The target is an SMI1/KNR4 family protein from Rathayibacter: MRFAASVCGLFIPAEFAEFWKIQNGLEHDGNVFYHVDAELSDDINPLDVSTNNAVIASNIIWHEVEEQRRYTFLGDGNIDWFVYDIEREKYLILDKPSAEEMEMFDTFDEFFSAILTRWVDQR

The starting design is a 65-residue minibinder: GSIRVVKAVIIKAKGRYLLAYLYYDKNYRLNQRLRLFTSKTDLKKAMRELGIDPKDVKVYTFDDN

Here is the predicted structure of the unmutated complex.
């Protein structure tokens, strides 16, 4: 059993790494789940800035705010961040940019389902 | 002009440059954007167009071993 993996010093929850095998990133109406970085993939599109949501690069820039380094950023939307809290081992939805914790989930499946339900219901 | 870049970094890997930056869009939402460059000249041009001062930008280097 693999609980977690480090990629360039970034803690990746095992459930999210397994999700990449099924779906390497996802985007819907300005909401994204990050994909494996270009350095680890042959699928590089240098002209498509809006779909270049690589997990390592995204976390490097979000972690420029020191207080945000406690989270692994898994994705974001217009007003929220989708993260994993490393110490608590929980998935969270944070308000962007305040980092106020809006929702907390025990498992990736609950977290992912809740986010997708919000995306569909935004119609 | 209509975006406000508030933070940027350069990530160098595999002979390429990723410009990662944070900006507020026209609706005042905080976003991140990644742009891939294969030449330093094009990177510098993009940074000038975005108003990014190279002196304010951290550079992260990842070797491909």
């Amino acid at each position: 059993m693999r609980f977690a993996a480090s990629v360039c010093g970034l803690f990746i929850p095992a459930e999210f790494a397994e999700f990449w095998k099924i779906q390497n990133g996802l985007e819907h109406d300005g909401n994204v789940f990050y994909h494996v970085d270009a350095e680890l993939s042959d699928d590089i599109n240098p002209l498509d800035v809006s779909t270049n949501n690589a997990v390592i690069a995204s976390n490097i820039i979000w972690h420029e705010v020191e207080e945000q380094r406690r989270y692994t950023f898994l994705g974001d939307g217009n007003i929220d961040w989708f993260v994993y809290d490393i110490e608590r081992e929980k998935y969270l939805i944070l308000d962007k940019p305040s980092a106020e914790e809006m929702e907390m989930f025990d498992t990736f499946d609950e977290f992912f389902s809740a986010i997708l339900t919000r995306w569909v219901d935004q119609r | 002009g209509s975006i406000r870049v508030v933070k940027a970094v350069i990530i160098k890997a595999k002979g390429r440059y990723l410009l990662a930056y944070l900006y507020y869009d026209k609706n005042y939402r905080l976003n991140q954007r990644l742009r891939l460059f294969t030449s330093k000249t094009d990177l510098k041009k993009a940074m000038r167009e975005l108003g990014i001062d190279p002196k304010d930008v951290k550079v992260y280097t990842f070797d491909d071993n």

The site centers on a target helix that presents Ala57, Ser58, Ile60, Ile61, Trp62 and Glu64, flanked by loops carrying Asn52, Asn78 and Lys96. The binder lays side chains from four strands across it. All structures and effects described here come from computation, with nothing measured. Each mutant is built on and compared with the template, the best design up to that point.

K58Y replaces a binder loop lysine that lies against target Glu64 and forms a salt bridge with it. Predicted affinity is much lower, and the mutant has no reliable bound position. Losing the charge pair may matter, as may fitting a bulky ring beside the glutamate.

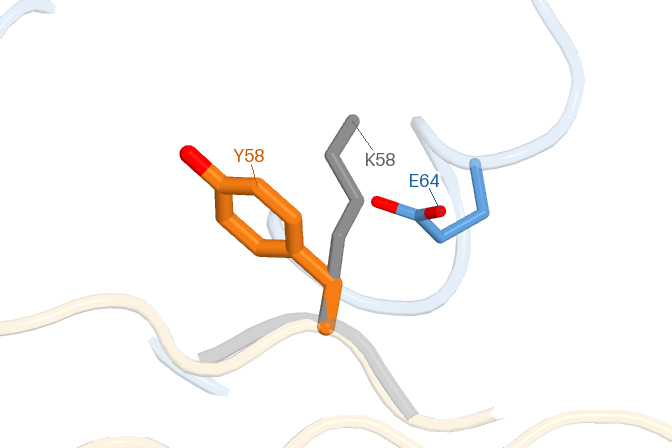
K58Y overlaid on the template pose near target Glu64, with the old side chain gray, the new one orange and the target blue. Here and below, any dashes link polar atoms that lie close in one sampled model; the discussion ignores those that don't recur across predictions.

L30F+Y60M alters binder Leu30, which touches target Trp62 and Lys96 and makes a backbone hydrogen bond to the latter, and binder Tyr60, which rests on target Ile60 and hydrogen-bonds to Glu64. The pair is computed to be strongly unfavorable, leaving the binding mode uncertain. Either the larger ring at 30 or the missing phenol at 60 could be responsible.

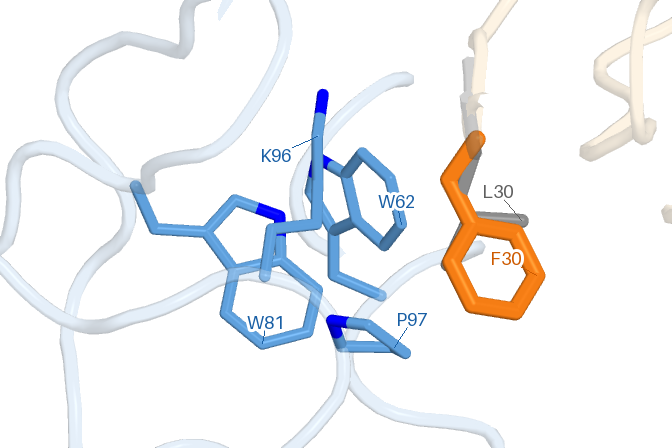
L30F on the template pose, with target Trp62, Trp81, Lys96 and Pro97.

Q32P+R35E falls in the binder's third strand, where Gln32 hydrogen-bonds to target Ser58 and contacts Trp62, while binder Arg35 has no consistent partner. These edits are expected to reduce affinity sharply. No dependable complex emerges. Proline lacks an amide hydrogen and could disrupt the strand, though the charge reversal may contribute.

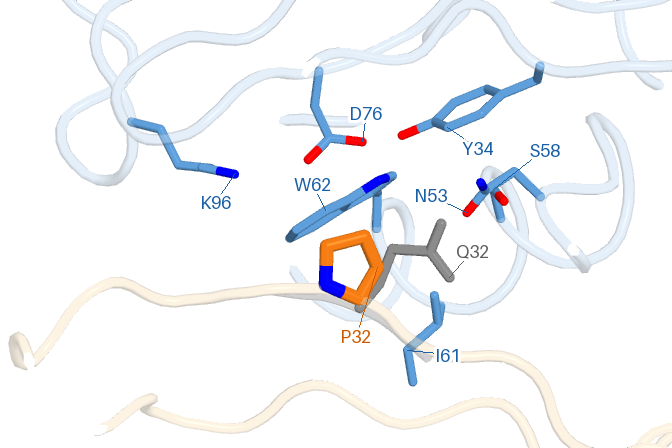
Q32P on the template pose, near target Asn53, Ser58 and Trp62.

L30F alone changes the leucine lying against target Trp62 and Lys96. Predicted affinity is far lower, again without a settled pose. This edit is therefore sufficient for a large loss, perhaps because a rigid ring fits poorly here, and the effect of Y60M remains unknown.

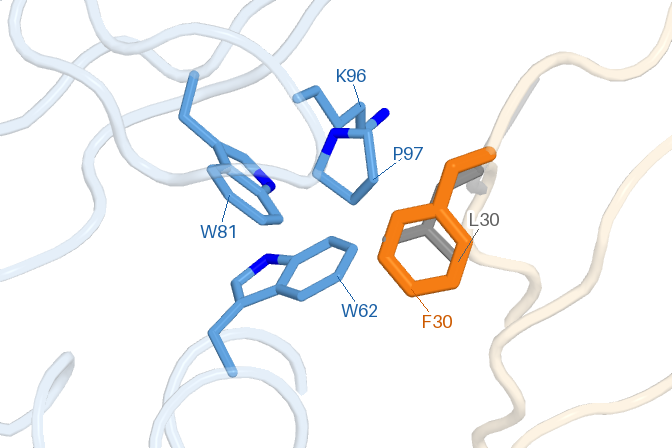
L30F among target Trp62, Trp81, Lys96 and Pro97.

A20F+L34S enlarges binder Ala20, which sits on target Ile61, and shortens binder Leu34, which meets target Asn52, Ala54 and Ala57. The mutant is computed to be highly unfavorable and cannot be placed with confidence. Crowding at 20 and lost nonpolar cover at 34 are both plausible causes.

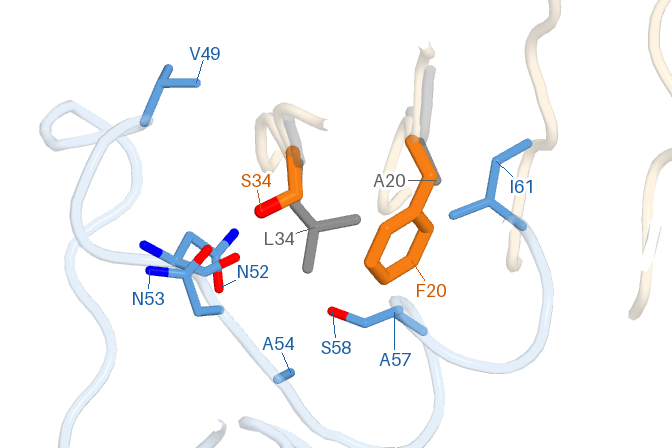
A20F+L34S on the template pose, with target Asn52, Ala54, Ala57 and Ile61.

Q32H+Y60F changes two hydrogen-bonding binder residues: Gln32, the partner of target Ser58, and Tyr60, the partner of target Glu64. Predicted affinity drops steeply, and the new contacts cannot be assigned. Phenylalanine lacks the hydroxyl that reaches the glutamate, and histidine may not match glutamine's geometry, so either could be at fault.

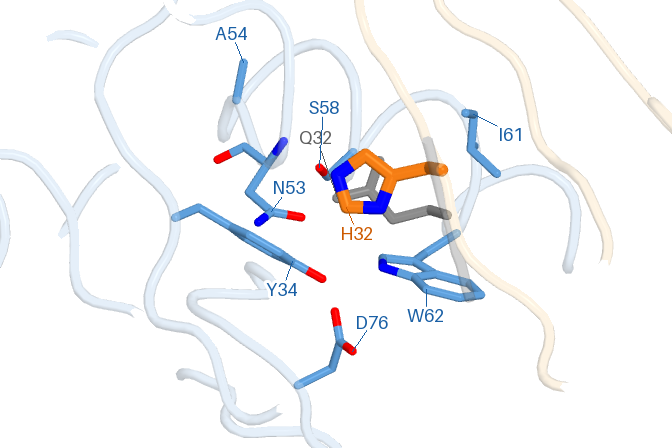
Q32H near target Tyr34, Asn53, Ser58 and Trp62.

V9T swaps a methyl for a hydroxyl on a valine in the binder's first strand that contacts target Ile61 and Glu64. It is expected to reduce affinity greatly, and its contacts are unresolved. Since threonine has nearly the shape of valine, the likely cost is burying a polar group against the target's isoleucine.

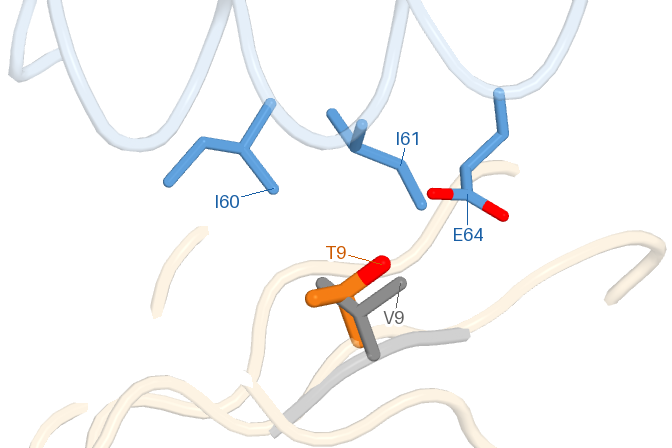
V9T on the template pose, beside target Ile60, Ile61 and Glu64.

L22A+R33K trims binder Leu22, which reaches from the second strand to target Ile61 and Trp62, and keeps the charge at binder Arg33, which has no regular partner. The combination is computed to be very unfavorable, with no well-defined complex. A gap over the two nonpolar target residues is the likelier cause, although the edits are not separated.

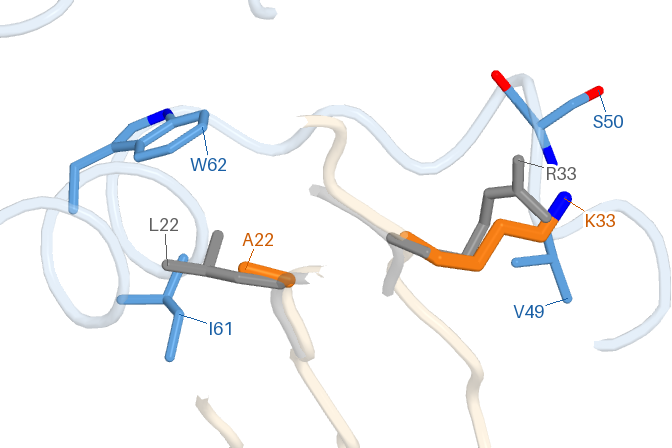
L22A+R33K on the template pose, with target Val49, Ser50, Ile61 and Trp62.

V6I adds one carbon to a first-strand binder valine that makes no lasting contact with the target. Predicted affinity is higher, and Ile6 joins the template. The isoleucine has no stable target partner either, so the contacts do not explain the gain.

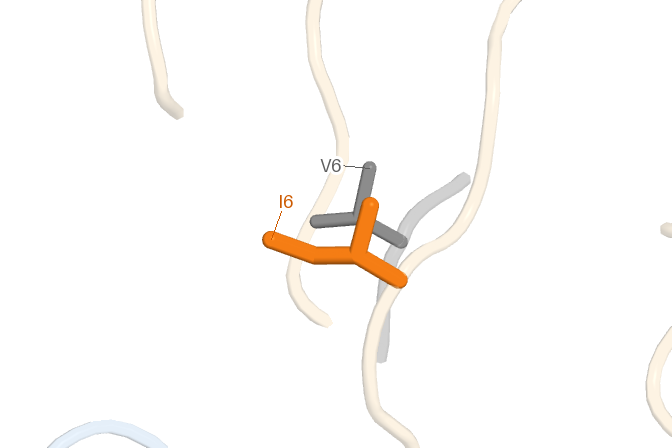
V6I, with no target residue near enough to be drawn.

K14H+L36T changes binder Lys14, a loop residue without a consistent partner, and binder Leu36, which rests on target Ile44. The pair is expected to reduce affinity. His14 now meets target Leu40, Thr36 lies against target Pro46, and binder Phe62 picks up target Val7. These contacts may not repay the loss of the leucine–isoleucine pairing or of the positive charge at 14.

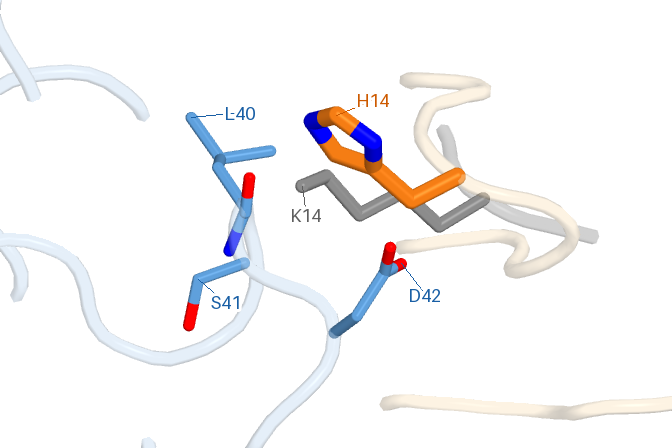
K14H beside target Leu40, Ser41 and Asp42.

R35Y puts an aromatic ring in place of a third-strand binder arginine that does not steadily engage the target. It is computed to be strongly unfavorable. Tyr35 only grazes target Pro46, binder Arg33 gains a contact with target Ser50, and binder Leu34 loses a backbone hydrogen bond to target Asn52. The pattern suggests that the strand shifts, so a residue with no partner of its own may still influence its neighbors.

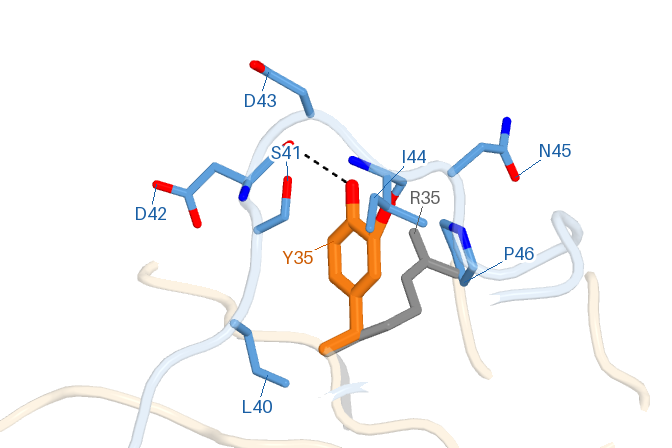
R35Y with the template binder laid onto the new pose, near target Leu40, Ile44 and Pro46.

K7R+D64M replaces binder Lys7, which lies along target Glu64, and the binder's own Asp64, a loop residue with no persistent target contact. Predicted affinity is far lower, and the binder's placement is uncertain. The broader guanidinium group or the lost acid could be involved, but the contacts offer no clear explanation.

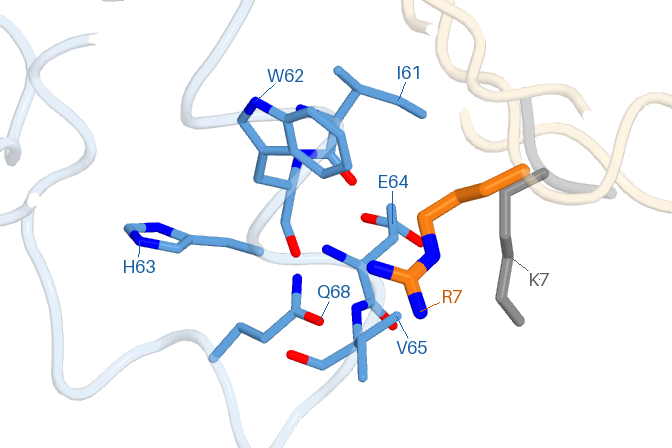
K7R on the template pose, near target Ile61, Glu64 and Gln68.

L22T+R33A revisits the binder leucine over target Ile61 and Trp62 and shortens binder Arg33, which in this template just brushes target Asn52. These edits are expected to reduce affinity severely, and no trustworthy pose results. Threonine is probably too polar for this patch, though removing the arginine may also count.

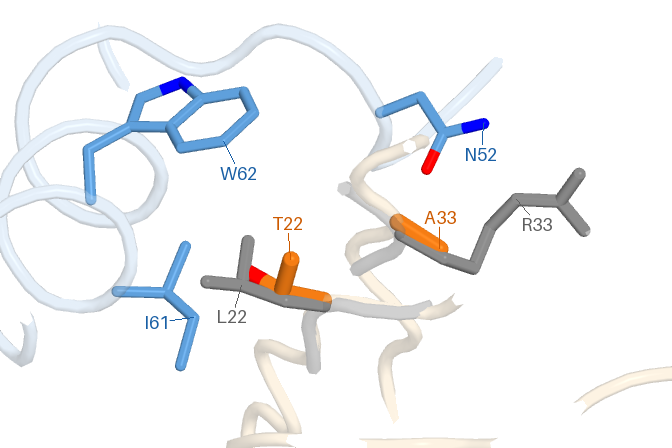
L22T+R33A on the template pose, with target Asn52, Ile61 and Trp62.

A13E+R29Y changes binder Ala13, in glancing contact with target Leu40, and binder Arg29, which leans on target Asn78. The mutant is computed to be favorable, and both edits enter the template. Glu13 contacts target Leu40 and Arg2, forming a salt bridge with the arginine, while Tyr29 covers target Ile79 as well as Asn78. Elsewhere, binder Ile11 and Phe62 reach target Phe3, and binder Lys58 again touches target Glu64. The new charge pair and the wider nonpolar contact could each account for the gain.

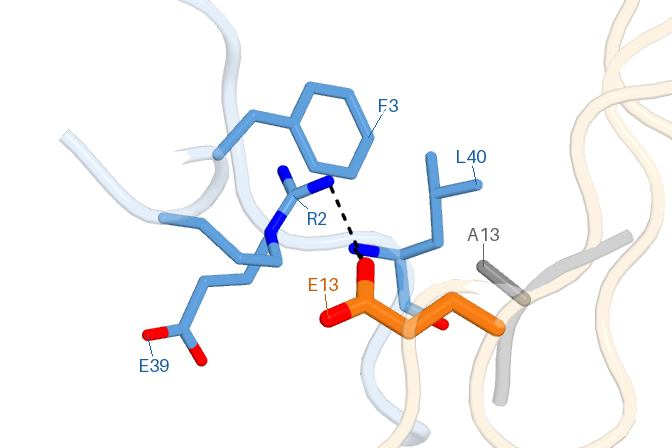
A13E with target Arg2, Phe3, Glu39 and Leu40.

L22I+L30N edits both binder leucines on target Trp62, of which Leu22 also touches target Ile61 and Leu30 target Lys96. Predicted affinity is much lower, with the interface left undefined. A polar amide against the tryptophan is a reasonable suspect, but the altered branching at 22 cannot be excluded.

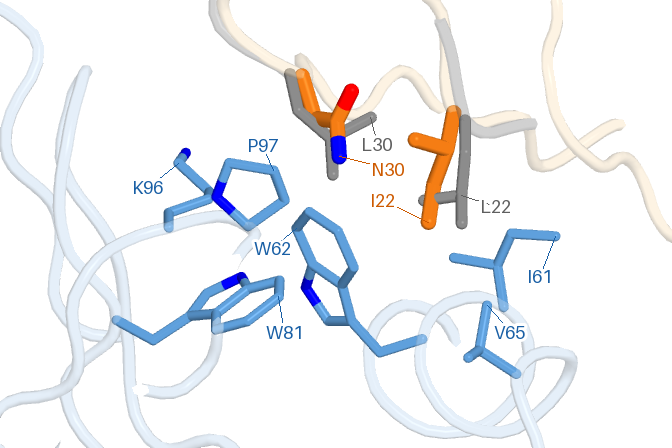
L22I+L30N on the template pose, among target Ile61, Trp62, Trp81 and Lys96.

K7R+L22E exchanges the binder lysine beside target Glu64 for arginine and the leucine on target Ile61 and Trp62 for glutamate. The result is computed to be highly unfavorable and yields no reliable complex. Burying a carboxylate on nonpolar surface is probably costly. K7R has now appeared in two large losses, however, and may share the blame.

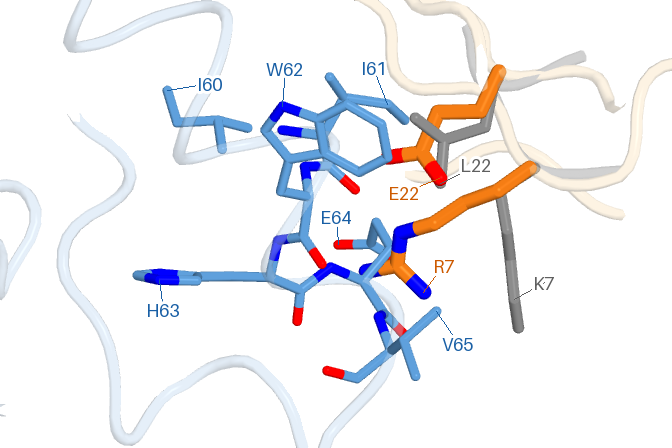
K7R+L22E on the template pose, with target Ile61, Trp62 and Glu64.

L22V+Q32K shortens binder Leu22, over target Ile61 and Trp62, and replaces binder Gln32, which in this template hydrogen-bonds to target Asn53 and Ser58 and touches Trp62. The pair is expected to enhance affinity, and the mutant becomes the template. Val22 keeps both of the leucine's partners. Lys32 retains the glutamine's interactions, adds a hydrogen bond to the backbone of target Asn52, and lies against target Tyr34, Ser58 and Ile61. Binder Leu30 gains target Trp81 and Pro97, whereas binder Arg16 loses target Ser41 and Asp42 and binder Leu34 loses target Ala54. Lysine's long aliphatic stem and donor tip seem to suit this partly polar pocket, and valine may make room for it, but neither edit is tested alone.

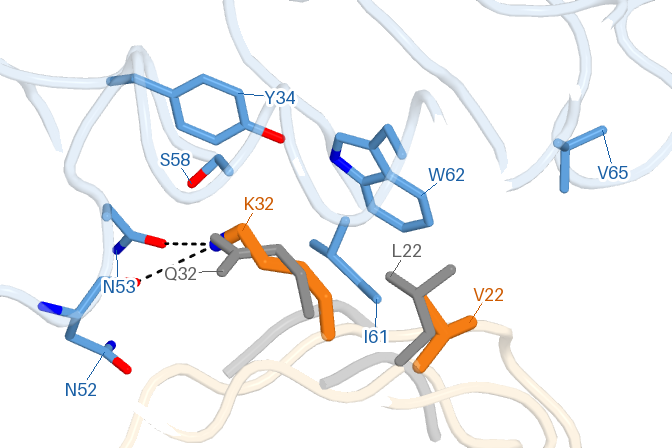
L22V+Q32K with target Tyr34, Asn52, Asn53, Ser58, Ile61 and Trp62.

The best design overall carries V6I+A13E+L22V+R29Y+Q32K, with a confidently modelled interface and a predicted affinity far higher than the starting design's: GSIRVIKAVIIKEKGRYLLAYVYYDKNYYLNKRLRLFTSKTDLKKAMRELGIDPKDVKVYTFDDN

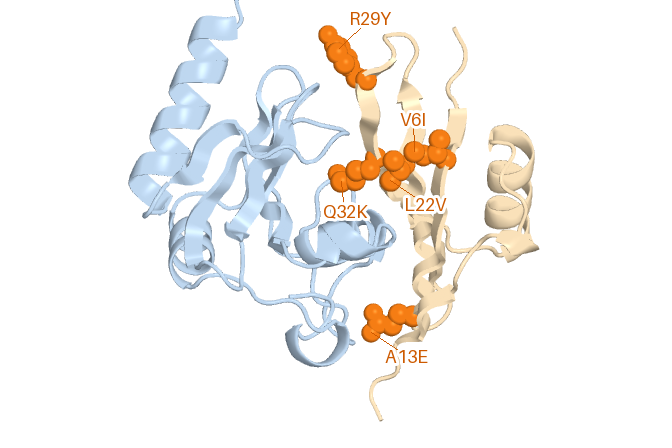
The whole final complex, with the target pale blue, the binder pale orange and the side chains that differ from the start as orange spheres.

The predictions favor a binder that covers target Ile61 and Trp62 with small to medium aliphatic side chains, here Val9, Ala20, Val22 and Leu30. Around them, binder Ile11, Leu34, Tyr60 and Phe62 extend the cover over target Ala57 and Ile60, and Tyr60 also hydrogen-bonds to target Glu64. Binder position 32 appears to suit a long, flexible hydrogen-bond donor that reaches target Asn52, Asn53 and Ser58. At the rim, an acid at 13 facing target Arg2 and an aromatic ring at 29 over target Ile79 are favored as a pair, and isoleucine is preferred to valine at 6 for no evident reason.

The clearest things to avoid, each computed to be unfavorable alone, are threonine at binder position 9, phenylalanine at 30, and tyrosine at 35 or 58. With less certainty, since they come only in combinations, the predictions also disfavor alanine or a polar residue at 22, asparagine at 30, proline or histidine at 32, arginine at 7, and a large ring at 20 together with serine at 34.